The target is a DUF488 domain-containing protein.

Target sequence: MFLYTLQLAKYRWLSDTRAFLLDTTVKTGNPLFAPSWELVTGIKSKTLTEDEYTAGYYTLMRKSFVDHTPEWLALFSHPVVVLGCYCPAGNFCHRHLLTDILEKIAIQERFHFVRGGEITSKEQLDSLIEFWNKEFE

Starting nanobody, numbered like the target straight along the chain: QVQLVESGGGLVQPGGSLRLSCAASRSVSSFIYIGWYRQAPGKERESVASHLRSGRINYADSVKGRFTISRDNAKNTVYLQMNSLKPEDTAVYYCTTVAYGSTTSSWGQGTQVTVSS

Backbone model:
Amino acid sequence: MFLYTLQLAKYRWLSDTRAFLLDTTVKTGNPLFAPSWELVTGIKSKTLTEDEYTAGYYTLMRKSFVDHTPEWLALFSHPVVVLGCYCPAGNFCHRHLLTDILEKIAIQERFHFVRGGEITSKEQLDSLIEFWNKEFE
Amino acid sequence: QVQLVESGGGLVQPGGSLRLSCAASRSVSSFIYIGWYRQAPGKERESVASHLRSGRINYADSVKGRFTISRDNAKNTVYLQMNSLKPEDTAVYYCTTVAYGSTTSSWGQGTQVTVSS
Repeated sequence: MFLYTLQLAKYRWLSDTRAFLLDTTVKTGNPLFAPSWELVTGIKSKTLTEDEYTAGYYTLMRKSFVDHTPEWLALFSHPVVVLGCYCPAGNFCHRHLLTDILEKIAIQERFHFVRGGEITSKEQLDSLIEFWNKEFE
Repeated sequence: QVQLVESGGGLVQPGGSLRLSCAASRSVSSFIYIGWYRQAPGKERESVASHLRSGRINYADSVKGRFTISRDNAKNTVYLQMNSLKPEDTAVYYCTTVAYGSTTSSWGQGTQVTVSS
């Protein structure tokens, strides 16, 4: 699995591509991968630190994985996955924490995994589409 | 497509035991995930036990220490040993798998377990 991250406001860039967009937001996303509303409000209001948010998000994702293991593992059958969240590129965001979690699972379960990084421009995406088309025929 | 057939359900008294079996149409050694779910009337389906390709096993807190997931590769079968059964364990039990390269899970038809005096 090639894994990327994207600012979700740019989701239309992925239209007509082979990329599987995973919306990880609380409001519209897949709840298995989304943070809790408490985590979101806590980090925005600064009543939680980034370390406390990270620990809370990992606890939430451990429970999600145990309760919904088939859905988590099915992600690795997609050749290209893009994690979407509204946070700006370079900012602290759970999509980067989720990337770390998925990498750990891939190592444990021996899935092919490539950390592709953040998609920040349409030009970069066009180059990635050409790469994906060659890699997956 | 993987076919899964559960068996071994039935009526049992509280404190009793049952062994559920799940026969697979493909080698169970080829699955990245094998698990048991249950659904009681009026409730959401919940994970009971899981066995990952790495050998990692997980149990729901409500069954930990009472239930044991296992597999027999020679018989192409997965088991759920259920001991010290409680009325709260009454549900339809489903076997489920994720095959390597599949984007979806496969599910059996289910087997009824009823724990009642």

Everything said here about structure and binding was computed by structure prediction, and none of it was measured.

The first variant carried Ser54Gln, in the binder's second binding loop (CDR2). Ser54 made two hydrogen bonds to the target's Glu109, one from its backbone and one from its side chain. Ser54Gln left the binder's predicted hold on the target looser than in the working design, so Ser54 stayed. Both bonds to Glu109 were gone, and Gln54 made only marginal contact with the target's Gln108. Thr103, elsewhere on the binder, also lost its contact with the target's His78. The longer side chain probably cost more in lost hydrogen bonds than its own polar group gave back.

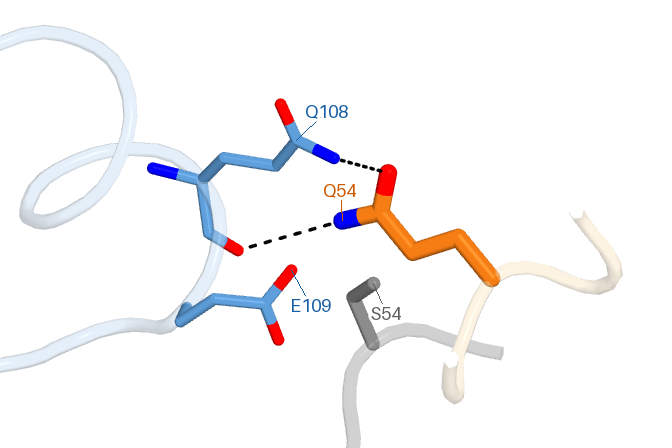
Close-up of Ser54Gln, with the old side chain in gray, the new one in orange and the target's Gln108 and Glu109 in blue. These views use one predicted model apiece and draw its polar contacts as dashes; the description keeps to bonds found in a majority of the models.

Next came Thr103Gly, in the third binding loop (CDR3). Thr103 rested against the target's Ser77 and His78. Relative to the working design, the mutation made the binder an equivalent one by prediction, and it was not carried forward. Gly103 had no side chain to offer, but its backbone formed hydrogen bonds to Ser77 and His78. Binder residues Val98 and Trp107 gained contacts with the target's Leu73 and Pro70, while Arg56 lost a hydrogen bond to Gln108 and Ser102 lost one to Ser77. These gains and losses may roughly have cancelled.

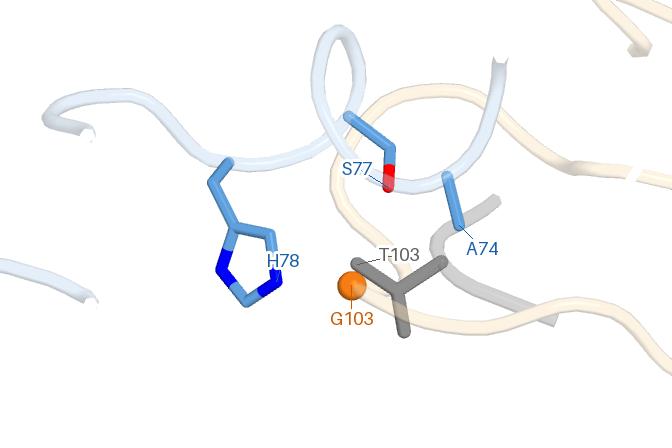
Close-up of Thr103Gly beside the target's Ala74, Ser77 and His78.

Ser105Ala was examined next, also in CDR3. Ser105 lay near the target's Pro70 but made little contact with it. Predicted binding was enhanced by the mutation, and Ala105 became part of the working design. The alanine now sat firmly against Pro70, and the side chain of the binder's Tyr37 gained a hydrogen bond to the backbone of the target's Thr69. A likely reason is that a small nonpolar side chain suits a proline surface better than a hydroxyl with no partner there.

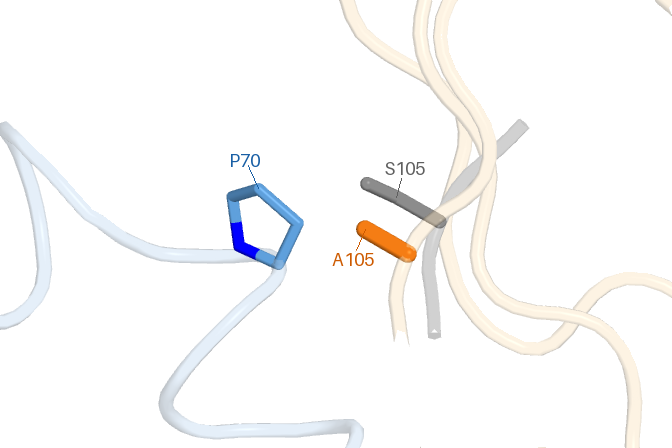
Close-up of Ser105Ala beside the target's Pro70.

With Ala105 in place, position 103 was changed again, this time by Thr103Pro. The threonine still touched Ser77 and His78 of the target. Modelled in complex with the target, this variant was seemingly a weaker binder, and Thr103 was kept. Pro103 only grazed Ala74 and Ser77. The binder's Tyr37 lost its hydrogen bond to Thr69 and Val98 its contact with Ala74, though Ser47, Ser54 and Asn58 picked up new contacts with Asp67, Gln108 and Val66 of the target. Proline is the most rigid residue, and it may have kept the loop from settling as before.

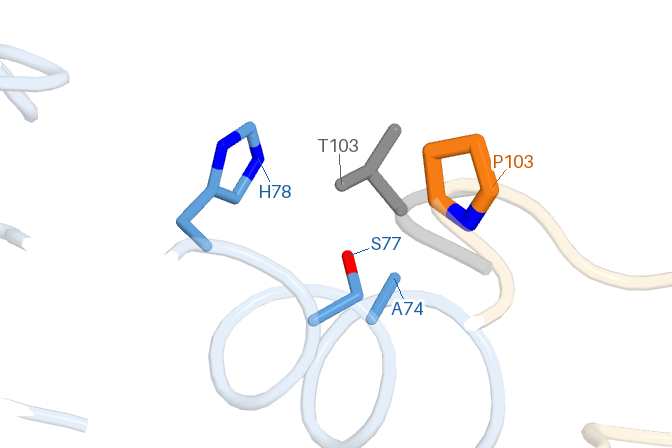
Close-up of Thr103Pro beside the target's Ala74, Ser77 and His78.

Thr96Met placed a longer, greasier side chain near the start of CDR3, where Thr96 had only slight contact with the target's Pro70. The substitution reduced predicted affinity for the target, and the working design stayed as it was. Met96 did lie against Pro70, and the binder's Tyr100 reached the target's Phe111. But Tyr37 lost its hydrogen bonds to the backbone of Asp67 and Thr69, along with its packing against Asp67. The added nonpolar contact probably did not make up for those losses.

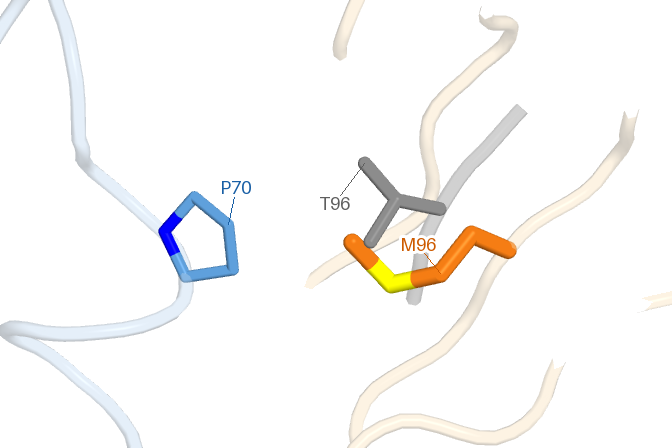
Close-up of Thr96Met beside the target's Pro70.

Leu52Val shortened a nonpolar side chain in CDR2. Leu52 packed against the target's Glu109. The mutation left the predicted hold of the binder looser than before, and Leu52 was retained. Val52 still touched Glu109, and the binder's Arg56 gained a salt bridge with that same residue, but Arg53 and Ser54 each lost a backbone hydrogen bond to it. The smaller side chain may simply have filled less of the space at this position.

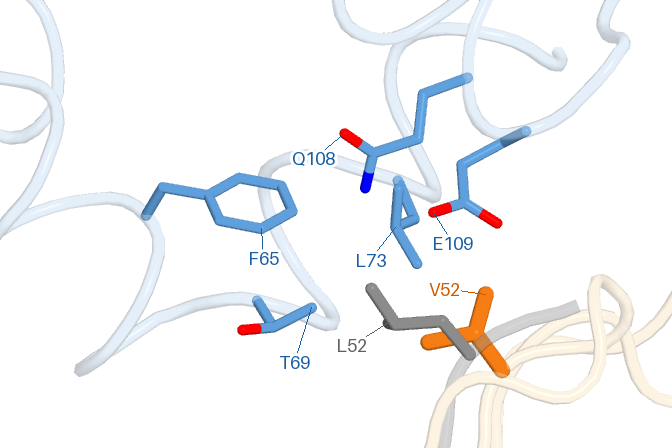
Close-up of Leu52Val beside the target's Phe65, Thr69, Leu73, Gln108 and Glu109.

Attention then moved to the first binding loop (CDR1) with Tyr33Leu. Tyr33 packed against Thr69, Pro70 and Leu73, all on one helix of the target. Relative to the working design, the mutation made the binder a poorer one by prediction, so the tyrosine stayed. Leu33 touched the same three residues, and the binder's Leu52 gained a contact with Leu73, while Ala105 lost its contact with Pro70. Leucine is nonpolar but has no aromatic ring, and the loss of that broad, flat surface is a plausible reason for the drop.

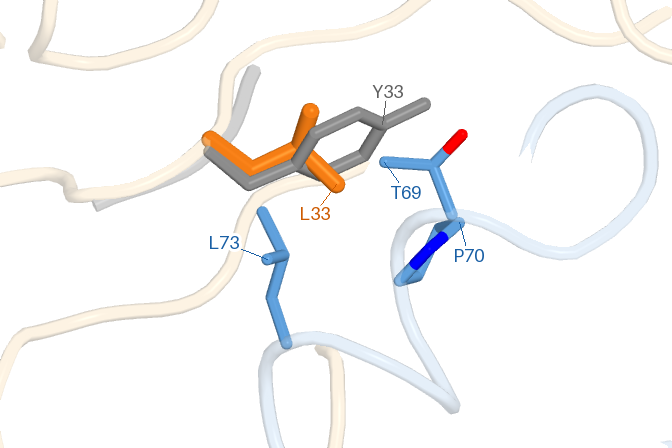
Close-up of Tyr33Leu beside the target's Thr69, Pro70 and Leu73.

Ser54Phe returned to the CDR2 serine that made both a backbone and a side-chain hydrogen bond to Glu109. Predicted binding was diminished by it, and Ser54 remained. Phe54 kept the backbone bond and packed against Glu109 and Arg110 of the target, but phenylalanine cannot form the side-chain bond. There were gains nearby, from the binder's Ser47, Leu52 and Gly55 to the target's Val66, Leu73 and Glu109, and losses from Val98 to Ala74 and from Thr103 to His78. As with glutamine here, the missing side-chain hydrogen bond to Glu109 is a likely part of the cost.

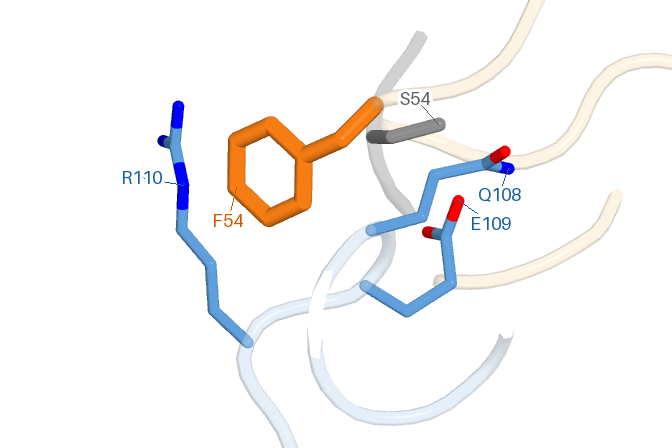
Close-up of Ser54Phe beside the target's Gln108, Glu109 and Arg110.

Leu52Phe put an aromatic ring where Leu52 had packed against Glu109. Modelled in complex with the target, this variant was seemingly a stronger binder, and Phe52 joined Ala105 in the working design. Phe52 reached Phe65, Thr69 and Leu73 as well as Glu109. Around it, Tyr37 exchanged its hydrogen bond to the backbone of Asp67 for one to Val66, Ser47 touched Val66, and Arg56 formed a salt bridge with Glu109. Ile32 lost its contact with Leu73, and Arg53 its backbone hydrogen bond to Glu109. The larger nonpolar surface probably explains much of the gain, since valine, which is smaller, had gone the other way.

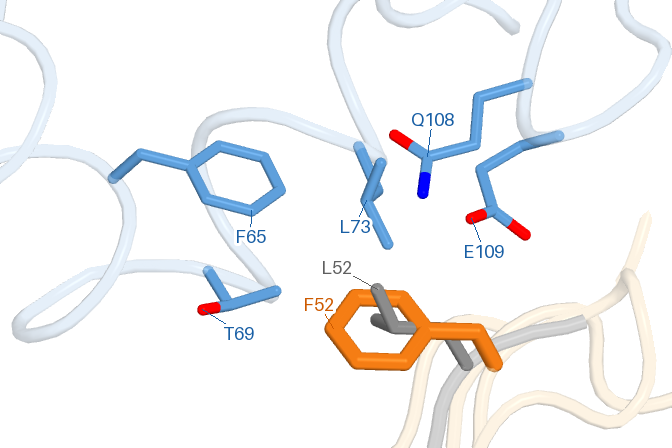
Close-up of Leu52Phe beside the target's Phe65, Thr69, Leu73, Gln108 and Glu109.

Thr103Leu tried a larger, nonpolar side chain in CDR3 at the threonine touching Ser77 and His78. The substitution reduced predicted affinity for the target and was dropped. Leu103 touched the same two residues, and no other contact changed. The contacts therefore do not explain the result.

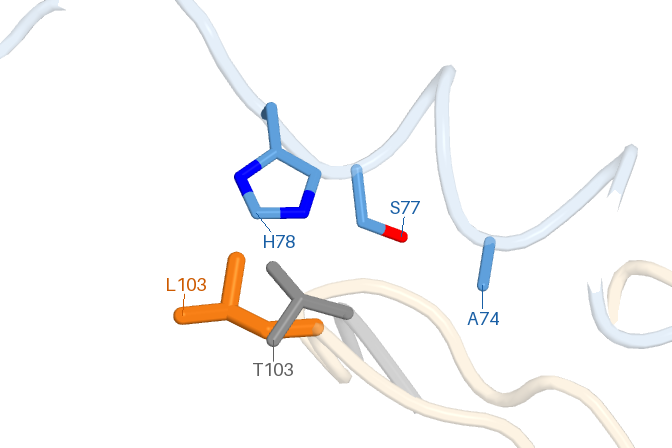
Close-up of Thr103Leu beside the target's Ala74, Ser77 and His78.

Phe52Asn replaced the new ring in CDR2 with a small polar side chain. Phe52 had been packing against Phe65, Thr69, Leu73 and Glu109. The predicted hold on the target became far looser than in the working design, and Phe52 stayed. Asn52 made a hydrogen bond to Glu109 and still packed against it, but it no longer reached the other three residues. Ser54 lost both of its hydrogen bonds to Glu109, and Ser47 its contact with Val66. One polar bond was probably a poor exchange for the nonpolar contact with Phe65 and Leu73.

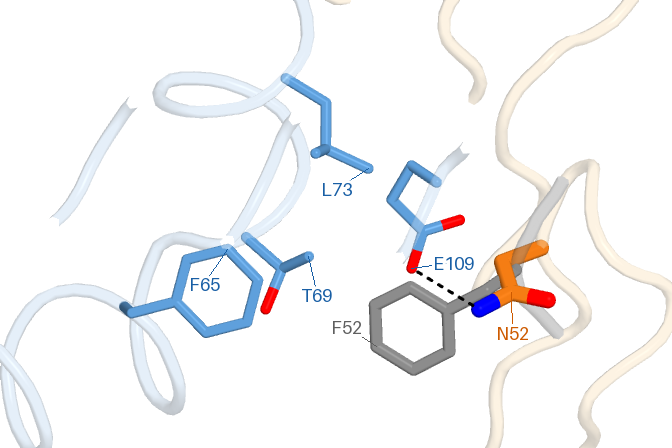
Close-up of Phe52Asn beside the target's Phe65, Thr69, Leu73 and Glu109.

Tyr33Arg brought a positive charge to the CDR1 position packed against Thr69, Pro70 and Leu73. Relative to the working design, the mutation made the binder a far poorer one by prediction, and Tyr33 was kept. The modelling could not place the variant on the target with any confidence, so there are no new contacts to interpret. A charged side chain is likely to be a bad match for a spot lined partly by proline and leucine.

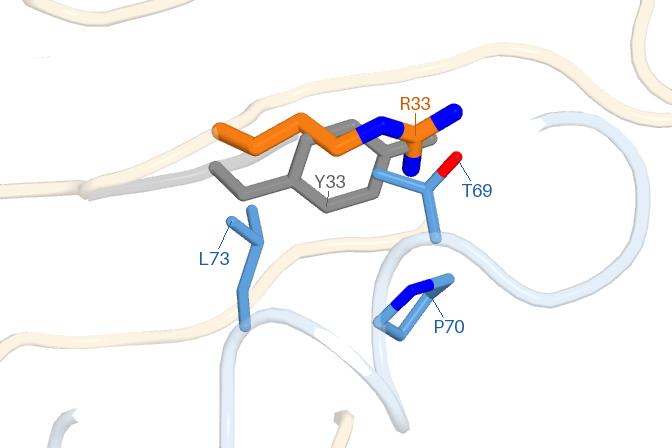
Close-up of Tyr33Arg beside the target's Thr69, Pro70 and Leu73.

Ser102Phe was examined next, in CDR3, where the backbone of Ser102 made a hydrogen bond to the target's Ser77. Predicted binding was diminished, and the serine stayed. Phe102 kept that backbone bond, but its large side chain added no contact of its own. The binder's Arg53 gained a hydrogen bond to the backbone of Arg110 and Val98 a contact with Leu73, while Thr103 no longer touched Ser77. The bulk of the ring may have disturbed its neighbor without earning anything in return.

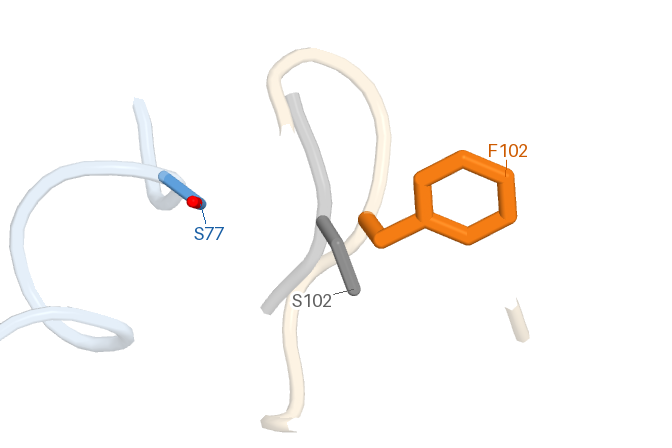
Close-up of Ser102Phe beside the target's Ser77.

Tyr33Gln offered an uncharged polar side chain in place of the CDR1 tyrosine and its contacts with Thr69, Pro70 and Leu73. Modelled in complex with the target, this variant was seemingly a much weaker binder, and it was not adopted. Gln33 still touched Thr69 and Leu73 but not Pro70. The binder's Ile32 gained a contact with Leu73, Arg53 lost one with Phe111, and Ser54 lost its backbone hydrogen bond to Glu109. Losing the aromatic ring for a polar chain is the likely reason.

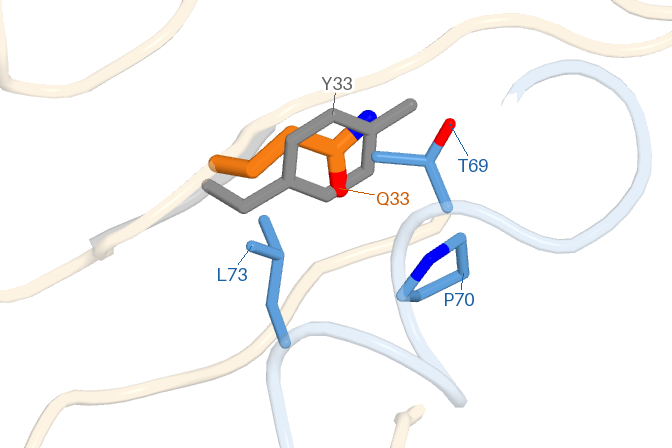
Close-up of Tyr33Gln beside the target's Thr69, Pro70 and Leu73.

Tyr33Ser cut the same side chain down to a small hydroxyl, removing nearly all the surface that had covered Thr69, Pro70 and Leu73. The substitution greatly reduced predicted affinity for the target, and Tyr33 stayed. Ser33 retained only a faint contact with Leu73. Ile32 again moved onto Leu73, but Ser54 lost its backbone bond to Glu109 and Trp107 its contact with Pro70. Serine was probably too small, as well as too polar, to replace the ring.

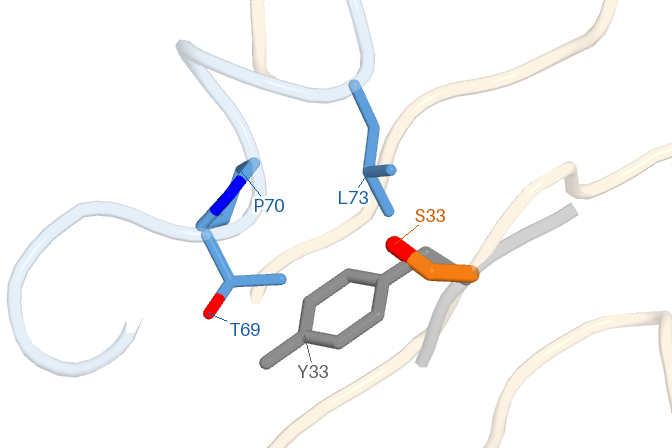
Close-up of Tyr33Ser beside the target's Thr69, Pro70 and Leu73.

Tyr33Ile put a branched nonpolar side chain at this position, against the tyrosine's contacts with Thr69, Pro70 and Leu73. It left the predicted hold on the target looser, and the working design did not change. Ile33 touched all three residues, and Ile32 gained Leu73, but Ser54 lost its backbone hydrogen bond to Glu109. As with leucine, nonpolar contact alone seems not to have replaced the aromatic ring.

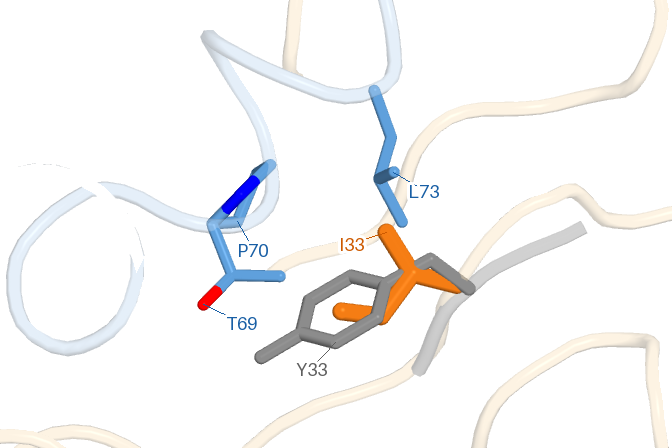
Close-up of Tyr33Ile beside the target's Thr69, Pro70 and Leu73.

Arg56Tyr removed a positive charge from CDR2, where Arg56 formed a salt bridge with the target's Glu109. Relative to the working design, the mutation made the binder an equivalent one by prediction, and Arg56 was retained. Tyr56 made only slight contact with Gln108, while the backbone of Arg53 gained a hydrogen bond to Glu109. That new bond may have offset the lost salt bridge.

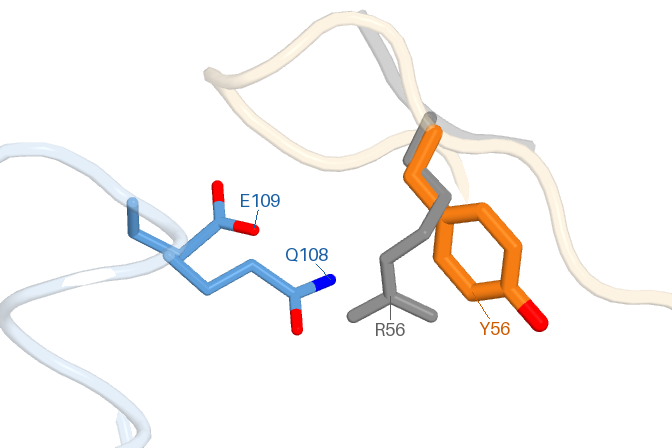
Close-up of Arg56Tyr beside the target's Gln108 and Glu109.

The best design overall was therefore the starting nanobody with Ser105Ala/Leu52Phe, predicted to bind far better than the start.

Final sequence: QVQLVESGGGLVQPGGSLRLSCAASRSVSSFIYIGWYRQAPGKERESVASHFRSGRINYADSVKGRFTISRDNAKNTVYLQMNSLKPEDTAVYYCTTVAYGSTTASWGQGTQVTVSS

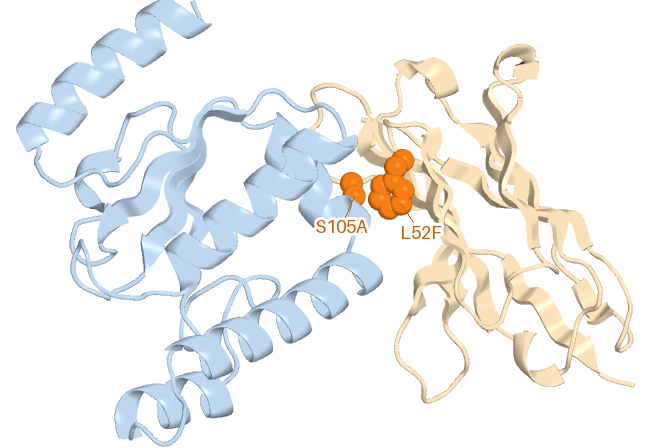
The whole final complex, with the target in pale blue, the binder in pale orange and the side chains changed from the start, Ala105 and Phe52, as orange spheres.

What this target seems to want is a nonpolar, partly aromatic surface against the helix holding Thr69, Pro70 and Leu73, with hydrogen bonds at its edges. The predictions favor tyrosine at binder position 33. Leucine and isoleucine kept its contacts and still fell short, while glutamine, serine and arginine did far worse, so polar or charged replacements there are best avoided. At position 52 they favor a large nonpolar side chain: phenylalanine beat leucine, valine trailed leucine, and asparagine was far worse than phenylalanine.

At position 54 the predictions favor keeping serine, whose side chain bonds to Glu109, since neither glutamine nor phenylalanine kept that bond. Alanine at 105 is favored over serine beside Pro70, though nothing else was tried there. Methionine at 96 and phenylalanine at 102 are both disfavored, so extra bulk in CDR3 needs caution. Position 103 tolerated glycine but not proline or leucine, and the leucine result remains unexplained. Position 56 looks open to change, since tyrosine matched arginine despite the lost salt bridge. Tyr37 was never varied, but its side-chain hydrogen bonds to the target's backbone make it a sensible residue to leave alone.